Tuning a minibinder against a YCII-related protein from Corynebacterium

The starting design is an 86-residue minibinder set against a YCII-related domain-containing protein from Corynebacterium, possibly a single domain of it. All structures here are predictions, and the outcomes are computed from their interfaces rather than measured.

Target: MAVLRFTALVPTAERAGLLDQFTNLADAMAARGTFSSAGITMVDSPAAGGPVDAQLRETYRMQHDEMDMEDAEVVDIEVTPHDYTGSINELAMWFARLLTPPATLPAEAALRENDELFEVADTYPWMVQVHP

Starting binder: REYPYHAFLITNPEAGVTLRISPSGPEVEYYSPGGPSEEIREVLEQLREVAEELREALRNRASEEEVHALFNQIDALLARIAELAQ

Structure prediction before any mutation:
């Protein structure tokens, strides 16, 4: 059974909203027929206080002018799709849009020549482990 | 529907691989102790090439069918690395 485990740095006040976003996306994908259903859970991460926690906070600082995320904690968000036959890595990409907003490229080709200029800061710094 | 073009980081523990795809390009890291064997190194290079194709496909808003095919190739390459790492 495939499982995605996102480990993300999230302000305490935003946990409930983020859980709702994951749940709504899962329900929308199920309604579209991507899978029968997907279980979503959010718990405090065992990575709290460790090197993953430190790395996520450093990622945030690098992306946000060396500012720390206020009142943040590390959570594990698990996505368990049922009857999913597609790529688990593609599924990870779809859920990751809730953590890092999509880049927007200008239509003009000359404005696209330096793609790295369109890197988008994470809303919630994260990593995901994929268990096929 | 519109596929996102954003940074995402995938860690596959069975393969010992971290894959990041973003506007800056693909990054592939093999983090198992001892480093990759020659066979795994060859598959990692193929993975990097397919990841670049996926990045370009997302950048150019390629068809859903084309994106699915690229992800299927990535899945197969990660599974191959996991098999070789046993």
């Amino acid at each position: 059974m495939a499982v995605l485990r996102f480990t993300a740095l999230v302000p305490t006040a935003e946990r409930a909203g983020l859980l709702d976003q994951f749940t709504n996306l899962a329900d929308a994908m199920a309604a579209r027929g991507t899978f029968s259903s997907a279980g979503i859970t959010m718990v405090d991460s065992p990575a709290a206080g460790g090197p993953v926690d430190a790395q996520l906070r450093e990622t945030y600082r690098m992306q946000h002018d060396e500012m720390d995320m206020e009142d943040a904690e590390v959570v594990d968000i698990e996505v368990t799709p049922h009857d999913y036959t597609g790529s688990i890595n593609e599924l990870a990409m779809w859920f990751a849009r809730l953590l890092t907003p999509p880049a927007t490229l200008p239509a003009e080709a000359a404005l696209r020549e330096n793609d790295e200029l369109f890197e988008v800061a994470d809303t919630y710094p994260w990593m995901v482990q994929v268990h096929p | 529907r519109e596929y996102p073009y954003h940074a995402f980081l995938i860690t596959n523990p069975e393969a010992g691989v971290t894959l990041r795809i973003s506007p800056s390009g693909p990054e592939v890291e093999y983090y198992s102790p001892g480093g990759p064997s020659e066979e795994i190194r060859e598959v990692l290079e193929q993975l990097r090439e397919v990841a670049e194709e996926l990045r370009e496909a997302l950048r150019n808003r390629a068809s859903e069918e084309e994106v699915h095919a690229l992800f299927n190739q990535i899945d197969a390459l990660l599974a191959r690395i996991a098999e070789l790492a046993q």

The binder's opening loop lies along the target helix bearing Glu90, Met93 and Trp94, and its first strand pairs with the target's backbone at Val128 and Val130. A second loop meets target Glu119, and two binder helices complete the interface. Every mutation below is in the binder, and each trial is compared with the current lead, initially this design.

What happens with leucine in place of Arg1, lysine in place of Ser24 and lysine in place of Phe71? The variant is predicted to bind far more weakly. Arg1 lay against target Trp94, Ser24 hydrogen-bonded to target Glu119, and Phe71 covered part of the target helix. No reliable binding arrangement emerges, and the three effects cannot be separated.

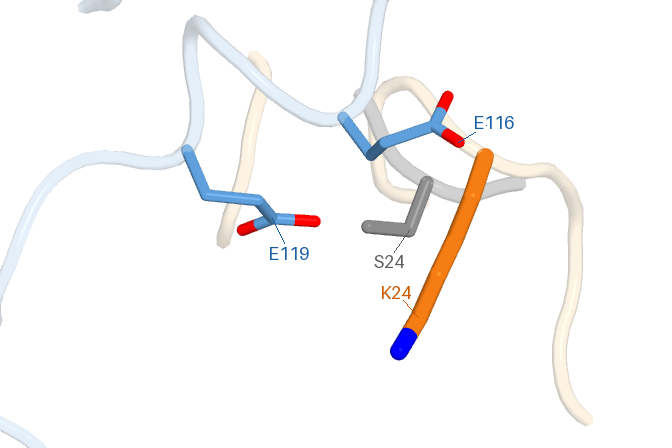
Lysine in place of Ser24, overlaid on the earlier pose near target Glu116 and Glu119, with the old side chain gray, the new one orange and target residues blue. Only one of the repeated predictions is pictured each time, with dashes for its possible hydrogen bonds; the text follows the consensus of the predictions, so the two can differ.

How does histidine in place of Phe71 fare alone? It ranks far lower. From the second helix, phenylalanine rests on the target's Ser87, Asn89, Glu90 and Met93, whereas histidine keeps only Glu90. A smaller, more polar ring probably covers this patch poorly.

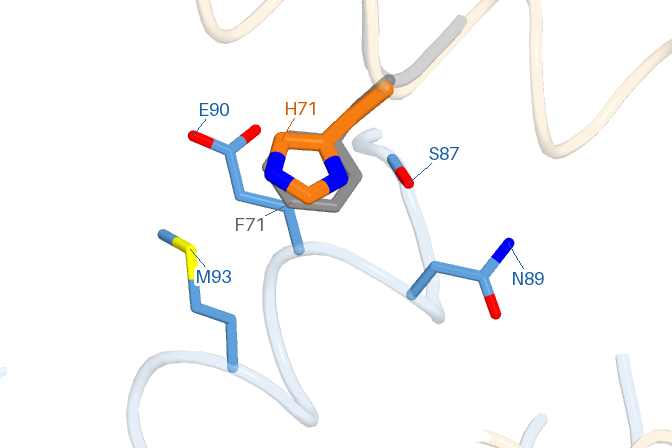
Histidine in place of Phe71, with target Ser87, Asn89, Glu90 and Met93.

What about serine in place of Glu2, aspartate in place of Ser22 and aspartate in place of Leu58? Together they are expected to reduce affinity greatly, and the binder's placement becomes uncertain. Glu2 only grazed target Trp94, but Ser22 hydrogen-bonded to target Glu119 and Leu58 leaned on target Met93. Negative charge beside an acid or a greasy side chain could be costly, though neither aspartate is tested alone.

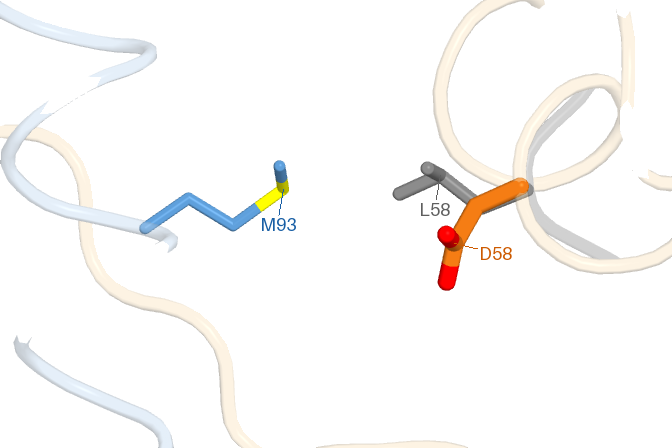
Aspartate in place of Leu58, overlaid on the earlier pose beside target Met93.

Does histidine in place of Ala7 matter? The ranking is essentially unchanged. This loop alanine scarcely reaches the target's Thr100 and Trp126. Histidine adds a hydrogen bond to target Asp122, but binder Pro4 loses contact with target Trp94, and the lead stays.

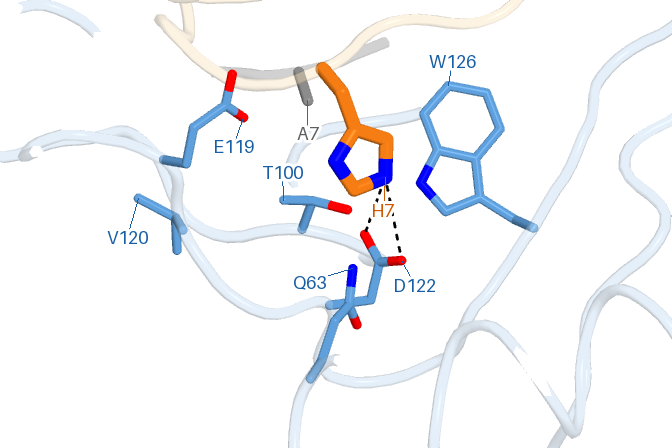
Histidine in place of Ala7, with nearby target residues including Asp122 and Trp126.

What follows from threonine in place of Asp75? It is predicted to destabilize the complex severely. The aspartate, on the second helix, hydrogen-bonds to the target's Ser87 and Asn89, and with threonine no dependable pose is found. A branched, neutral side chain presumably cannot reproduce the carboxylate's bonds.

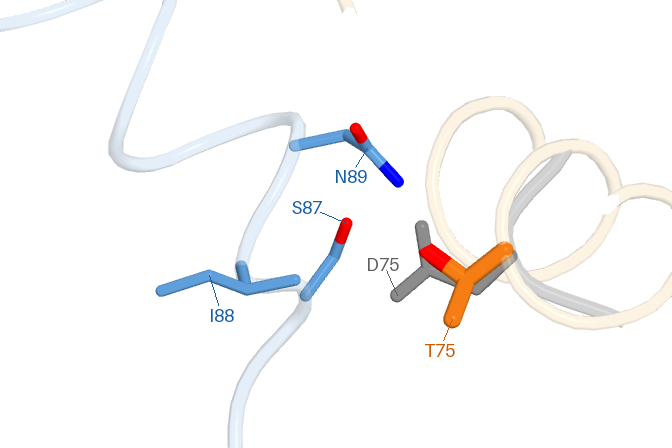
Threonine in place of Asp75, overlaid on the earlier pose by target Ser87, Ile88 and Asn89.

Now take lysine in place of His6, leucine in place of Phe8 and glutamate in place of Ser24: what results? The set is strongly disfavored by the calculation, which cannot place the binder confidently. His6 touched target Ala96 and Thr100, Phe8 sat against target Met93 and Trp126, and Ser24 bonded to target Glu119. Lost aromatic packing or repulsion between acids might be responsible.

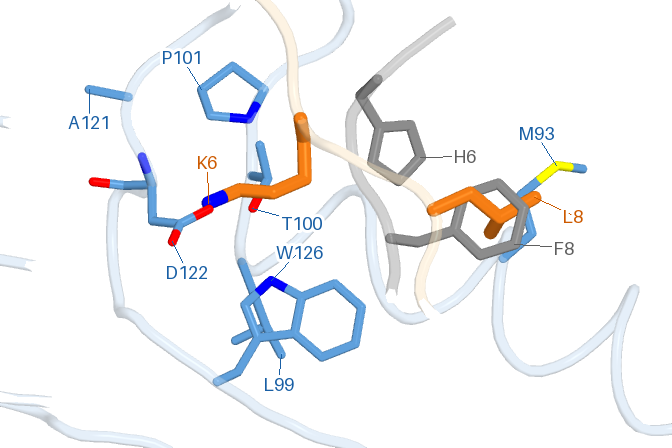
Lysine in place of His6 and leucine in place of Phe8, overlaid on the earlier pose near target Met93, Thr100 and Trp126.

What does leucine in place of Tyr3 do? Predicted binding stays about level, so the lead is retained. The loop tyrosine hydrogen-bonds to target Glu90 and lies on target Met93 and Trp94, while leucine makes no lasting contact. A new bond from binder Asn60 to target Arg112 may compensate.

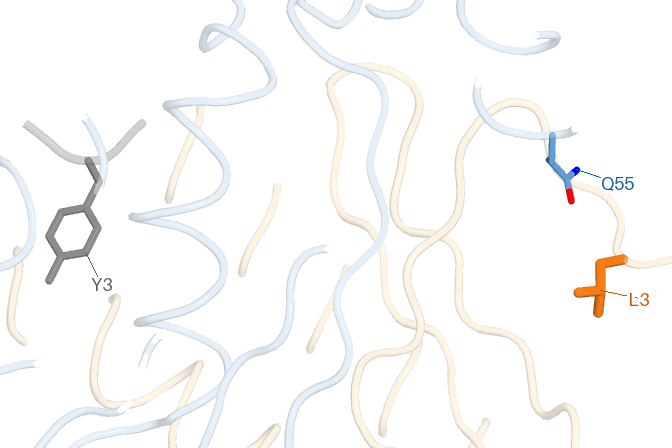
Leucine in place of Tyr3, with the old binder overlaid on the new pose near target Gln55.

And valine in place of Ile10, in the first strand? It is predicted to bind more tightly and becomes the current lead. Valine keeps the target's Val128 and Val130 but gives up its Asn89. Binder Asn12 now touches target Val130, and binder Arg59 pairs with target Glu113. The shorter side chain may let the strands settle together.

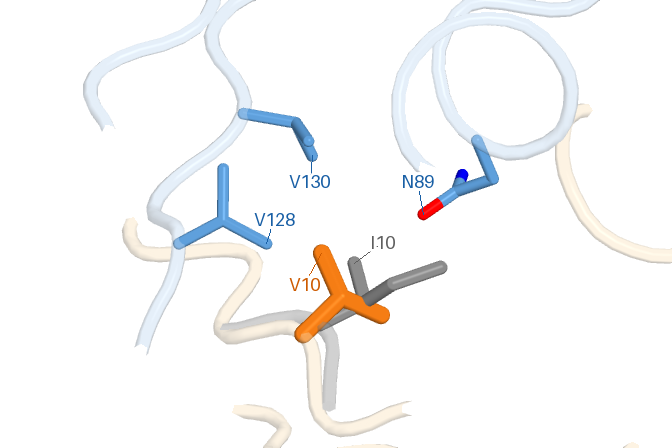
Valine in place of Ile10, with target Asn89, Val128 and Val130.

How do phenylalanine in place of Tyr5, threonine in place of His6 and proline in place of Val10 perform? They rank lower. Phe5 bonds through its backbone to target Ala103 but lacks the hydroxyl that reached target Asp115. Thr6 keeps target Thr100, while Pro10 trades the target's two valines for Asn89. Proline generally suits strands poorly, but its share is not isolated.

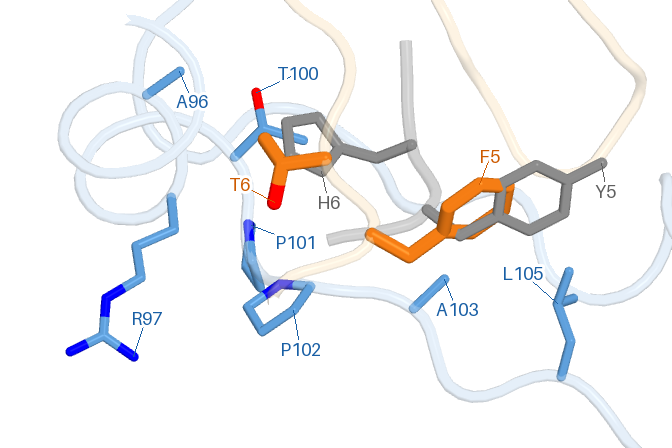
Threonine in place of His6 and phenylalanine in place of Tyr5, near target Thr100, Ala103 and Leu105.

What is the effect of leucine in place of Phe71? It is expected to reduce affinity sharply. Leucine holds the target's Glu90 and Met93 but loses Ser87 and Asn89, and the binder's strand loses packing on target Val130. Taken with histidine, this suggests the site needs a broad nonpolar ring.

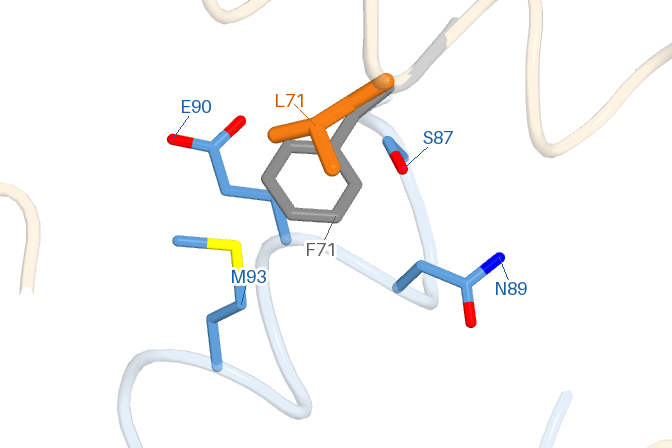
Leucine in place of Phe71, with target Ser87, Asn89, Glu90 and Met93.

Where does arginine in place of Ala7 leave the design? It is expected to enhance affinity and is carried forward alongside Val10. Alanine hardly touched the target, but arginine forms a salt bridge with target Asp122. Since histidine's hydrogen bond there made no difference, reach and a full positive charge probably matter.

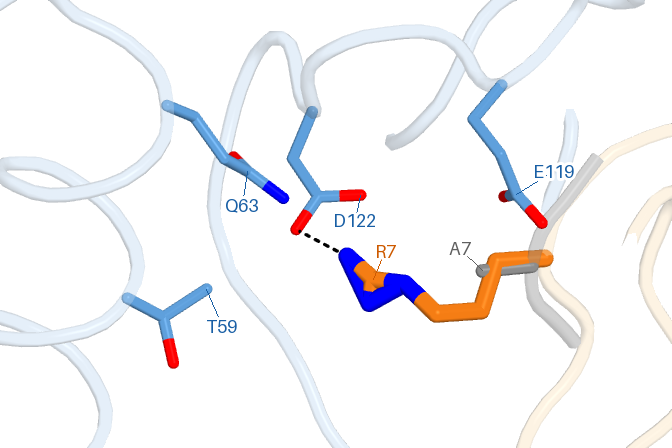
Arginine in place of Ala7, near target Glu119 and Asp122.

What of arginine in place of Ser24? It ranks about the same and is not kept. A salt bridge to target Glu116 replaces the loop serine's hydrogen bonds to target Glu119, apparently an even exchange.

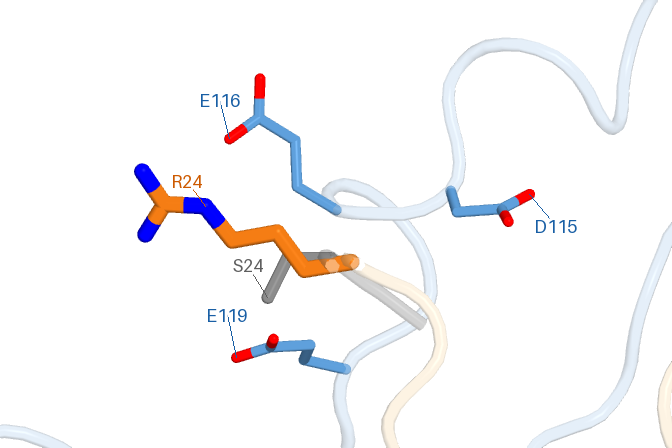
Arginine in place of Ser24, with target Asp115, Glu116 and Glu119.

How does valine in place of Asn12 compare? It is predicted to bind more weakly. The strand asparagine rests on target Val130, whereas valine only brushes that residue and target Asn89. Its branched shape may fit less well despite being more hydrophobic.

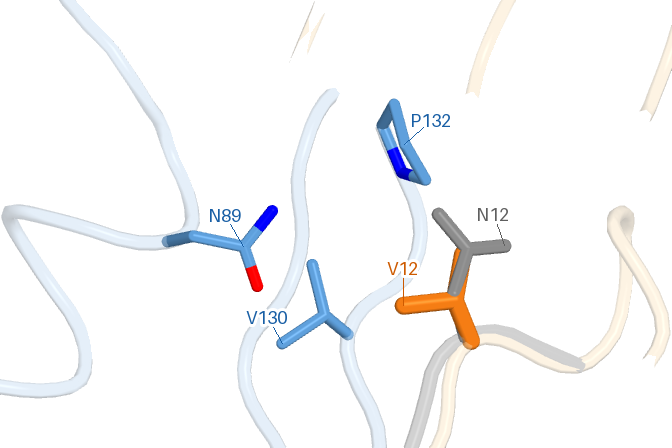
Valine in place of Asn12, with target Asn89, Val130 and Pro132.

What comes of glutamine in place of His6, phenylalanine in place of Pro13 and asparagine in place of Asp75? The combination ranks far lower, with no trustworthy pose. His6 touched target Thr100, Pro13 lay on target Gln129 and His131, and Asp75 bonded to target Ser87, Asn89 and the Ile88 backbone. The threonine trial makes losing Asp75 a plausible, unproven cause.

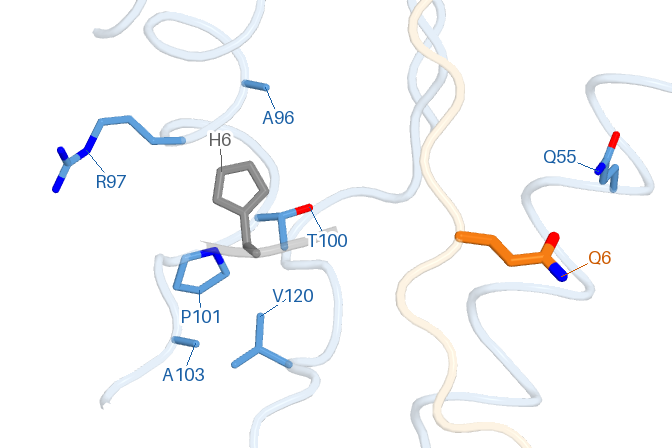
Glutamine in place of His6, overlaid on the earlier pose near target Ala96, Thr100 and Val120.

And asparagine in place of His6, arginine in place of Leu9 and arginine in place of Ser24? The trio is predicted to stabilize the complex and joins the current lead. Asn6 exchanges packing on target Thr100 for hydrogen bonds to the target's backbone at Pro101 and Val120. Arg9, like leucine, only skims the target strand, and Arg24 forms a salt bridge with target Glu119. Binder Arg7 also gains target Glu119, and binder Asn12 bonds to target Asn89. Asn6 is a plausible contributor, since Arg24 alone was neutral, but credit belongs to the set.

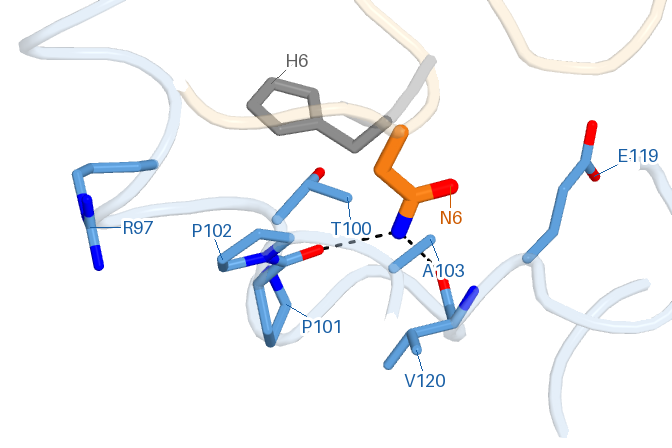
Asparagine in place of His6, with target residues including Thr100, Pro101 and Val120.

In this new setting, what does valine in place of Asn12 do? It is disfavored by the calculation. Valine touches target Pro132 but cannot keep the hydrogen bond to target Asn89. Because valine also ranked lower before that bond appeared, shape probably matters as well as polarity.

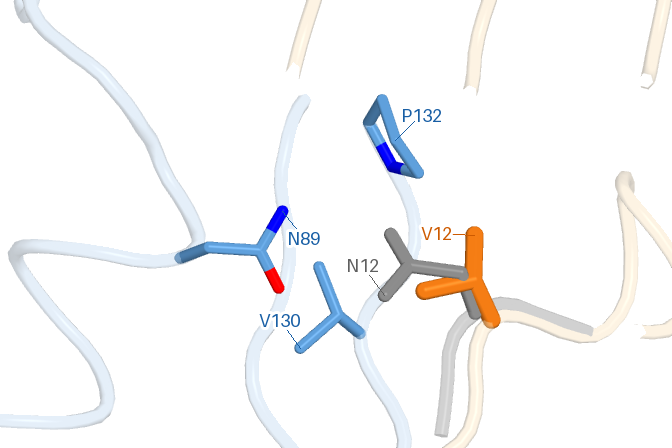
Valine in place of Asn12, beside target Asn89, Val130 and Pro132.

What happens with valine in place of Pro4? The variant is predicted to bind much more weakly. Proline nestles among the target's Met93, Trp94, Arg97 and Pro102. Valine holds no stable contact, the binder shifts, and its Glu2 and Tyr3 lose hydrogen bonds to the target. The rigid ring likely shapes the opening loop.

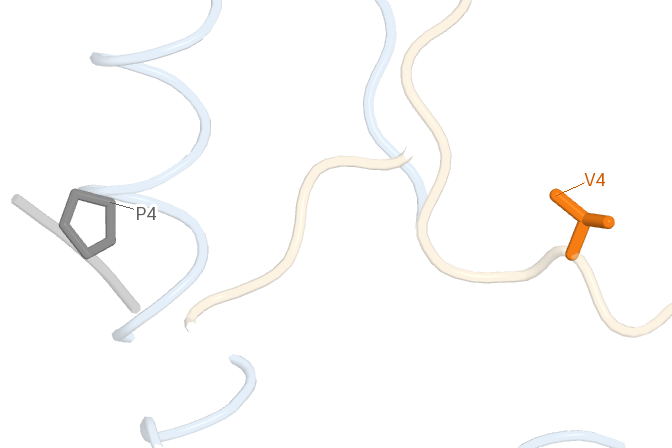
Valine in place of Pro4, with the old binder overlaid on the new pose.

The best design carries Asn6, Arg7, Arg9, Val10 and Arg24. It ranks far higher than the start, with a confidently predicted interface.

Final binder: REYPYNRFRVTNPEAGVTLRISPRGPEVEYYSPGGPSEEIREVLEQLREVAEELREALRNRASEEEVHALFNQIDALLARIAELAQ

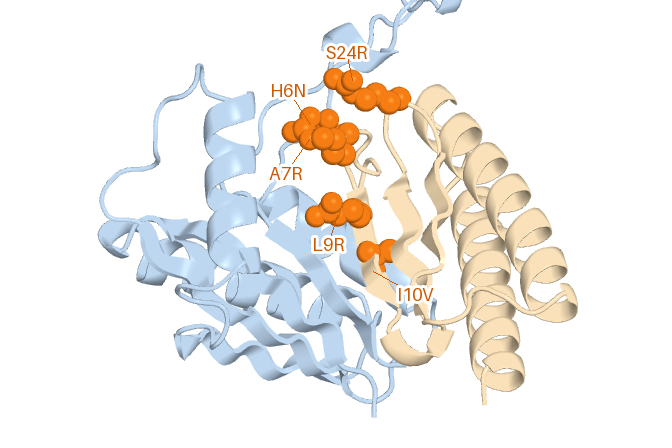
The final complex, with the target pale blue, the binder pale orange and side chains that differ from the start as orange spheres.

The predictions favor a binder that grips the target helix around Met93 with a rigid proline at position 4 and a phenylalanine at 71, while an aspartate at 75 bonds to target Ser87 and Asn89. Along the target's strand, they favor a compact valine at binder position 10 and asparagine over valine at 12. The target's acidic Glu119 and Asp122 suit a long, positive side chain at 7. Asn6, Arg9 and Arg24 are favored only as a group, and binder Tyr3 appears replaceable. The calculations argue against losing Pro4, shrinking Phe71 or replacing Asp75 and, less certainly, against proline in the strand or new acids facing target Met93 and Glu119.